Designing a minibinder against a SnoaL-like protein

Our starting design is a minibinder of 69 residues, folded into two helices, and the prediction cannot settle where it sits on its target, a SnoaL-like protein from Actinomycetes.

The target's sequence: MTGMTVVLNELLNERDTPVEEVMARHFVPAYRQRTDGTWADWAEVARNLTRIRTAIRSVRIEMLDELTDGRAYADRHVLTVEMADGTSQVRESYVFGSRAEDGRFERLEEVTLVTSTDGSR

The starting binder's sequence: MSLEEARRRLEELRRAHRELERFAERLARFGPRAYEAGMEAVESFQRMIDEAEEIIREAEREVEEERRR

The predicted pose of the binder on its target:
Amino acid sequence: MTGMTVVLNELLNERDTPVEEVMARHFVPAYRQRTDGTWADWAEVARNLTRIRTAIRSVRIEMLDELTDGRAYADRHVLTVEMADGTSQVRESYVFGSRAEDGRFERLEEVTLVTSTDGSR
Amino acid sequence: MSLEEARRRLEELRRAHRELERFAERLARFGPRAYEAGMEAVESFQRMIDEAEEIIREAEREVEEERRR
């Protein structure tokens, strides 16, 4: 099973690999993601991540907690994001979900909060 | 930050906090350590909510004082 730090690094920092290829490695085709109350399917998530890659320069990932119990998954992590425009933000995320039997994610539900921004206003 | 921006942020924090409470209850199946970590996160969100509420309360007092001249 691939840990979330590796997955996030491949999605956000390793830009030579298309988002869809990374997603195929780590997420099942029927994958659904809930972010702050809104559901998205595999294709919507891929489009969002592709757009996000253009808006950011780099991301530092700090995994605070990561838990597995059978197929059940949970984590808490912090992203320090350097934006392409030179600003930065810190995002804290709480993730719960499940993996399919083959180890790929089938569902993640995420709560994210921006906790700091450079030049915030 | 405008009063309306602050109210919107408080609404977002409250929504996020409710979602986190739901998930923290599920963490018990991972053991007591995981449950404690989830509850610490719930508490952290509660602190953010309390801070936002204080900011809004202060701004509302200023508006009310101006209305009363």

All structures and outcomes here are computed predictions, and real binding may differ. Each design is made from the best one so far, the baseline, and compared with it. Mutations are always in the binder.

1. What happens if we change alanine 34 to isoleucine, early in the second helix? The design ranks lower. A methyl group becomes a bulky, branched side chain, but neither version has a reliable placement on the target, so contacts cannot explain the drop. We keep alanine.

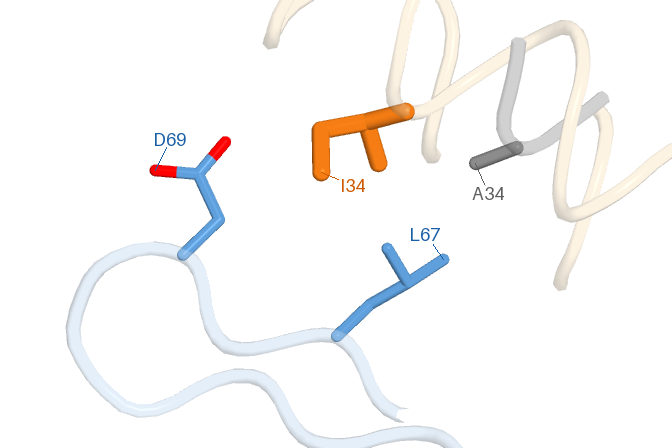
Alanine 34 to isoleucine near the target's Leu67 and Asp69, with the old side chain in gray, the new one in orange and target residues in blue. Here and below, any dashes link polar atoms that lie close in one sampled model; some don't hold up in repeat predictions, and the text doesn't count them.

2. How about phenylalanine 30 to lysine, at the end of the first helix? This comes out behind in the prediction. An aromatic ring gives way to a flexible, positively charged chain. Losing hydrophobic surface may be the cost, though with the binder's position still uncertain that is a guess. Phenylalanine stays.

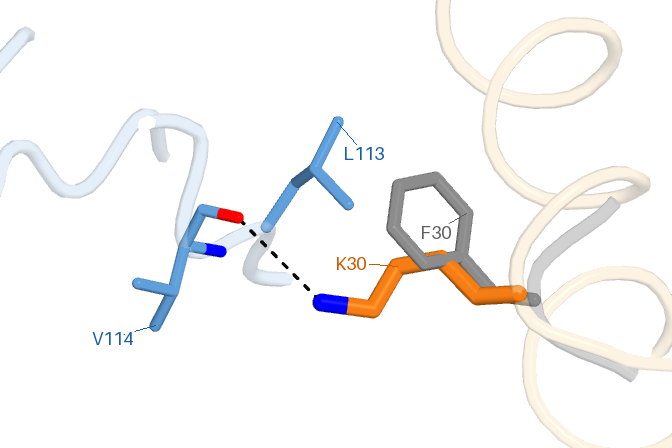
Phenylalanine 30 to lysine, with the old binder laid onto the new pose and the target's Leu113 and Val114 shown.

3. What does leucine 27 to tyrosine do in the first helix? The ranking hardly moves. Where the leucine had no dependable placement, the tyrosine is modelled against the target's Phe96. A plausible aromatic contact need not bring an advantage, and the starting design remains the baseline.

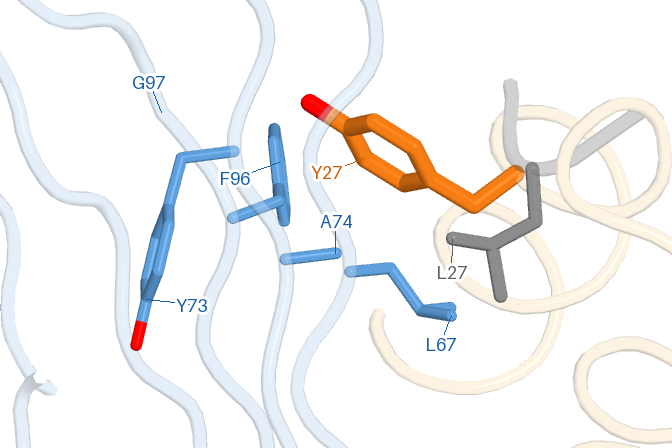
Leucine 27 to tyrosine, with target residues including Leu67, Tyr73 and Phe96.

4. And serine 44 to arginine, midway along the second helix? Predicted affinity rises. The previously unsettled binder now has a defined position, with Arg44 forming a salt bridge to the target's Glu92 and a hydrogen bond to its Tyr94. Arginine's reach and positive charge probably supply an anchor that serine cannot. This becomes the baseline.

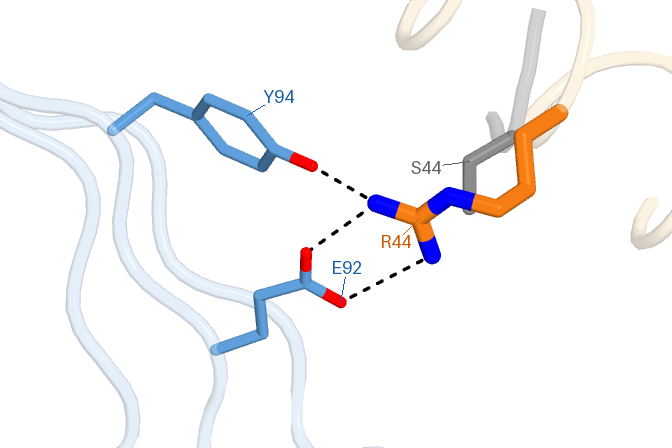
Serine 44 to arginine beside the target's Glu92 and Tyr94.

5. What would you expect from phenylalanine 30 to tyrosine? It ranks far lower. In the baseline, Phe30 nestles among the target's Leu67, Thr68, Asp69, Ala72, Tyr73, Ala74 and Phe96; with tyrosine, the binder can no longer be placed reliably. The pocket may lack room or a hydrogen bonding partner for the added hydroxyl. We keep phenylalanine.

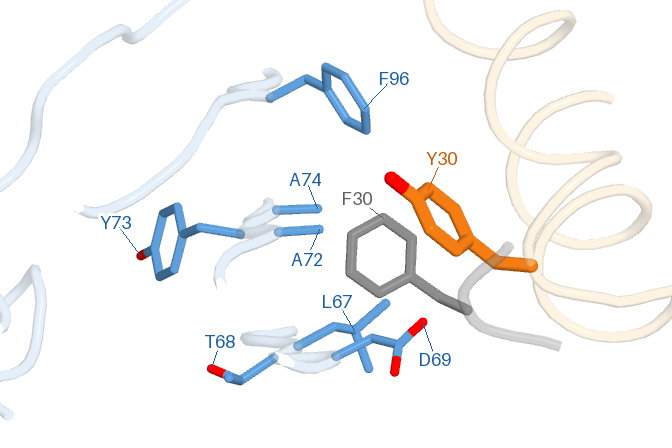
Phenylalanine 30 to tyrosine, with the variant laid onto the earlier design's pose among target residues including Leu67, Ala72, Ala74 and Phe96.

6. What if we pair phenylalanine 23 to tryptophan with phenylalanine 45 to tyrosine, one in each helix? The pair comes out ahead in the prediction. Phe23 lay against the target's Glu109, whereas Trp23 spreads over its Arg76, Tyr94, Val95 and Phe96 and hydrogen bonds to the Val95 backbone. Tyr45 preserves contact with the target's Tyr94 and Leu113 and adds a hydrogen bond to its Glu92. The binder's Glu12 also gains contact with Leu113, while its Met48 loses it. Both new rings combine packing with polar bonding, so either could be responsible. Both carry forward.

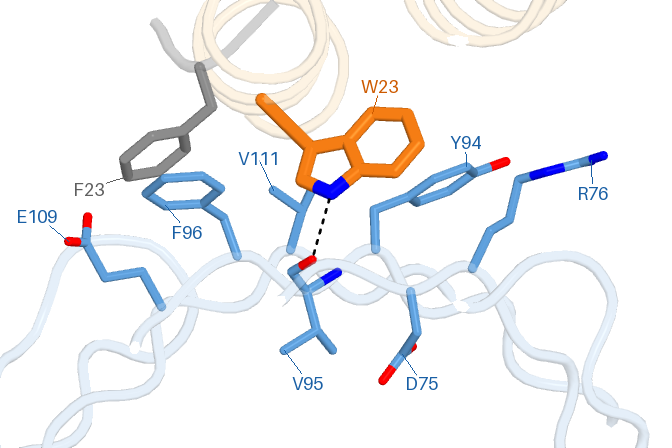
Phenylalanine 23 to tryptophan, with target residues including Arg76, Tyr94, Val95, Phe96 and Glu109.

7. How does aspartate 50 to glutamate fare, in the second helix? It is predicted to be harmless, with no gain either. The side chain lengthens and keeps its charge, and neither version makes lasting contact with the target. The baseline is unchanged.

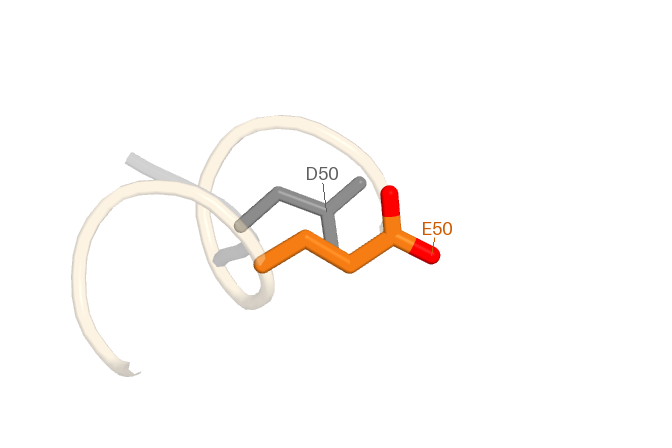
Aspartate 50 to glutamate, with no target residue close enough to draw.

8. What follows from glutamate 43 to alanine, in the same helix? The design ranks higher and becomes the baseline. Neither residue steadily engages the target, but elsewhere the binder's Glu19, Arg22 and Arg29 gain contacts with the target's Asp36, Arg34 and Phe96, respectively. The benefit seems indirect, perhaps through alanine's preference for helices or the removal of a negative charge.

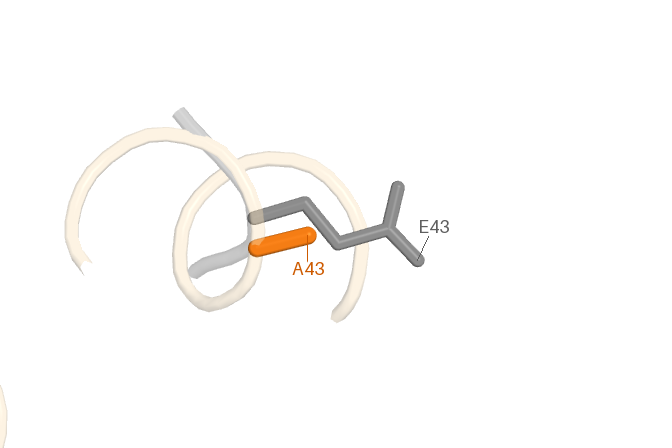
Glutamate 43 to alanine, with no target residue near enough to show.

9. Where does alanine 37 to leucine take us? This mutation in the second helix is predicted to be helpful. Alanine made no consistent contact, while leucine rests against the target's Asp65. The longer side chain probably extends the packed surface, since even a charged residue offers carbon atoms to lean on. We adopt it.

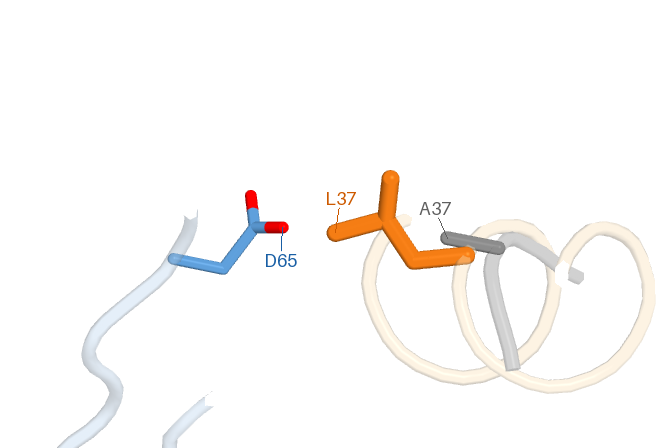
Alanine 37 to leucine beside the target's Asp65.

10. What about alanine 34 to leucine, one helical turn earlier? Predicted affinity falls sharply. Alanine only grazed the target's Leu67, and leucine presses against it. The binder's Arg9 and Ala41 also gain contacts, but its Trp23 loses the target's Arg76, and its Arg29 loses both Ala72 and a salt bridge to Asp69. Extra bulk may shift the binder out of place, which would also fit the isoleucine result. Alanine stays.

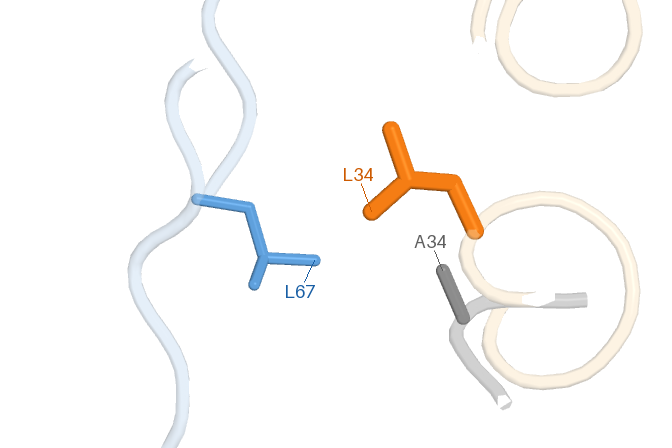
Alanine 34 to leucine beside the target's Leu67.

11. What comes of combining leucine 13 to isoleucine, glutamate 40 to arginine, aspartate 50 to glutamate and isoleucine 56 to valine? The combination ranks higher, and all four enter the baseline. In the first helix, Ile13 only brushes the target's Leu113, where leucine made fuller contact. The other positions, in the second helix, have no stable target contact before or after. These contacts do not explain the gain, and no single mutation can take the credit.

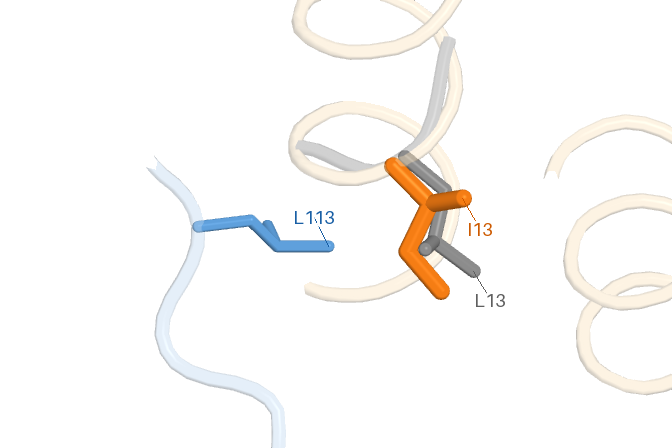
Leucine 13 to isoleucine beside the target's Leu113.

12. How do glutamate 19 to lysine and arginine 29 to alanine fare together, in the first helix? They come out far behind in the prediction. Position 19 stays against the target's Val111 and swaps a salt bridge with Arg34 for one with Asp36. Ala29 gives up arginine's salt bridge to the target's Asp69 and its packing against Ala72 and Phe96. Among other shifts, the binder's Tyr45 loses its hydrogen bond to Glu92. Shortening Arg29 looks costly, but the two effects cannot be separated. We keep neither mutation.

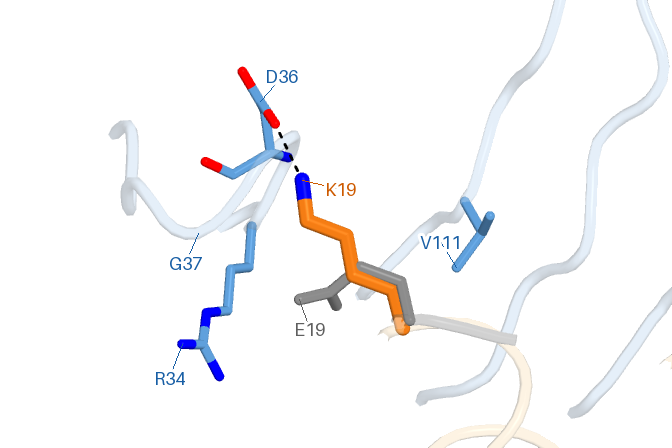
Glutamate 19 to lysine, with the target's Arg34, Asp36, Gly37 and Val111.

13. What is the effect of arginine 9 to methionine, early in the first helix? Predicted affinity holds about level. Arginine's hydrogen bond to the backbone of the target's Val114 disappears, and methionine finds no regular partner. The binder's Arg15 gains a hydrogen bond to the target's Thr112 backbone, which may compensate. The baseline stands.

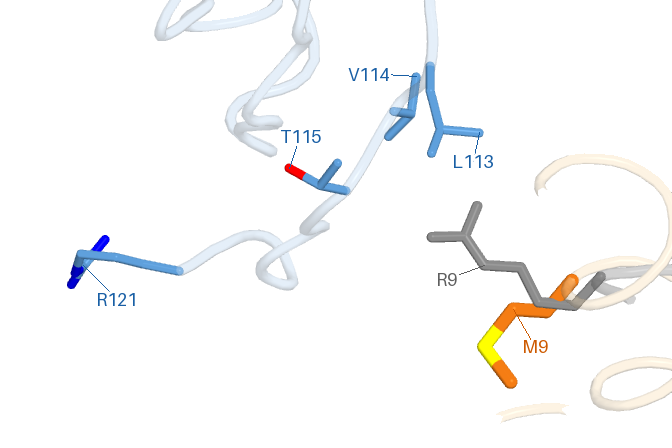
Arginine 9 to methionine, with the target's Leu113, Val114, Thr115 and Arg121.

14. What if we now change tryptophan 23 to phenylalanine? The design ranks much lower. The smaller ring retains the target's Phe96 but loses Arg76, Tyr94 and Val95, backbone hydrogen bond included. The binder's Arg29 also lets go of Asp69 and Ala72, and new contacts, such as a salt bridge from its Arg40 to the target's Asp65, do not make up the difference. This single mutation shows that tryptophan matters in its own right, probably through its breadth and its ring NH. We retain it.

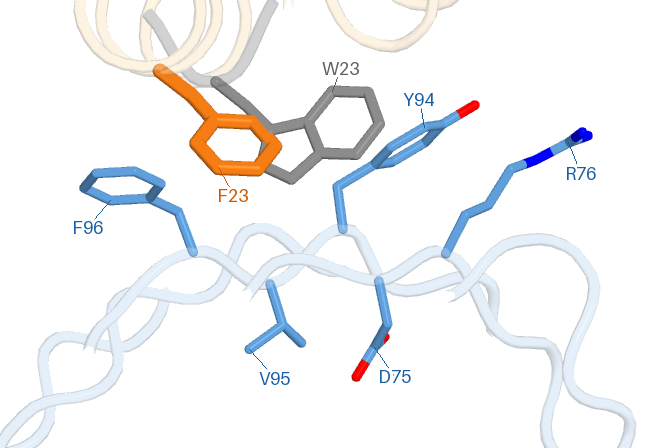
Tryptophan 23 to phenylalanine, with the target's Asp75, Arg76, Tyr94, Val95 and Phe96.

15. What do arginine 9 to leucine and arginine 44 to lysine do together? The pair is predicted to be harmful. Leu9 cannot make arginine's hydrogen bond to the target's Val114, while Lys44 preserves the salt bridge to Glu92, and the binder's Ala41 gains contact with the target's Tyr94. Since methionine lost the same hydrogen bond without penalty, that loss alone is a poor explanation. The cause stays open, and both arginines remain.

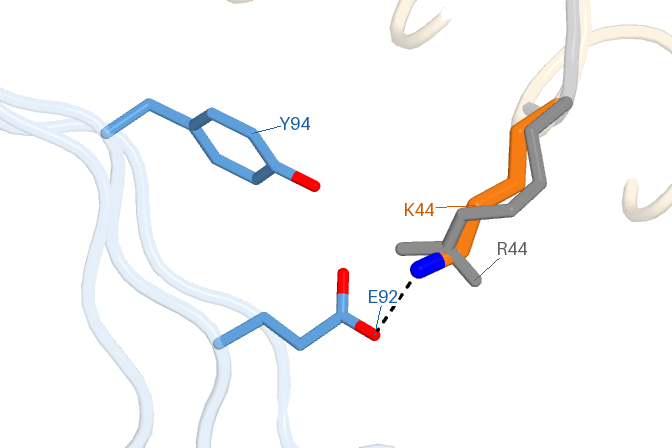
Arginine 44 to lysine beside the target's Glu92 and Tyr94.

16. How does arginine 26 to lysine compare, in the first helix? It ranks about the same. Both residues lie against the target's Phe96 and form a salt bridge with its Glu109, suggesting that a long chain with a positive tip is enough here. The baseline keeps arginine.

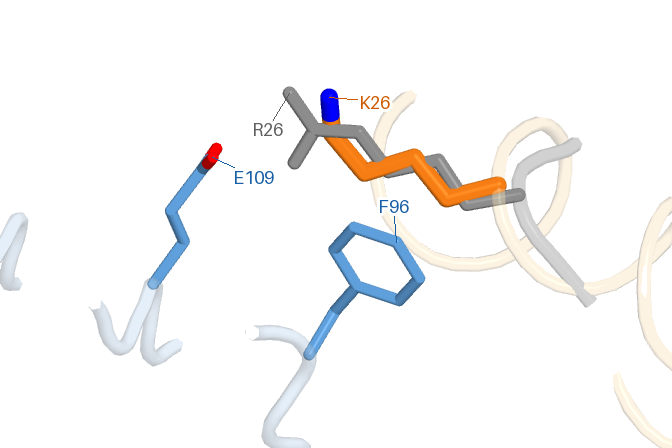
Arginine 26 to lysine beside the target's Phe96 and Glu109.

The best overall is design 11, which ranks far higher than the start and has a confidently predicted interface. It carries the new residues Ile13, Trp23, Leu37, Arg40, Ala43, Arg44, Tyr45, Glu50 and Val56.

Its sequence: MSLEEARRRLEEIRRAHRELERWAERLARFGPRAYELGMRAVARYQRMIEEAEEIVREAEREVEEERRR

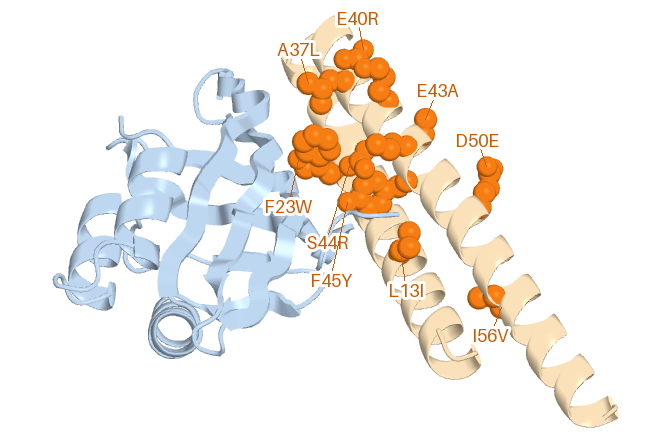
The whole final complex, with the target in pale blue, the binder in pale orange and side chains that differ from the start as orange spheres.

So what does this target want from a binder? The predictions favor aromatic side chains fitted against its strands: phenylalanine at binder position 30, in the pocket by the target's Leu67 and Phe96, and tryptophan at 23, bonding to the target's Val95 backbone. Tyrosine at 45 fits this pattern, though it is never tested alone, and leucine at 37 extends the packing.

Around that core, they favor complementary charges: arginine at 44 for the target's Glu92, and arginine or lysine at 26 for its Glu109. Arginine at 29 and glutamate at 19, tested only together, meet the target's Asp69 and Arg34. They argue against a hydroxyl or positive charge at 30, a smaller ring at 23, and bulky replacements for alanine at 34.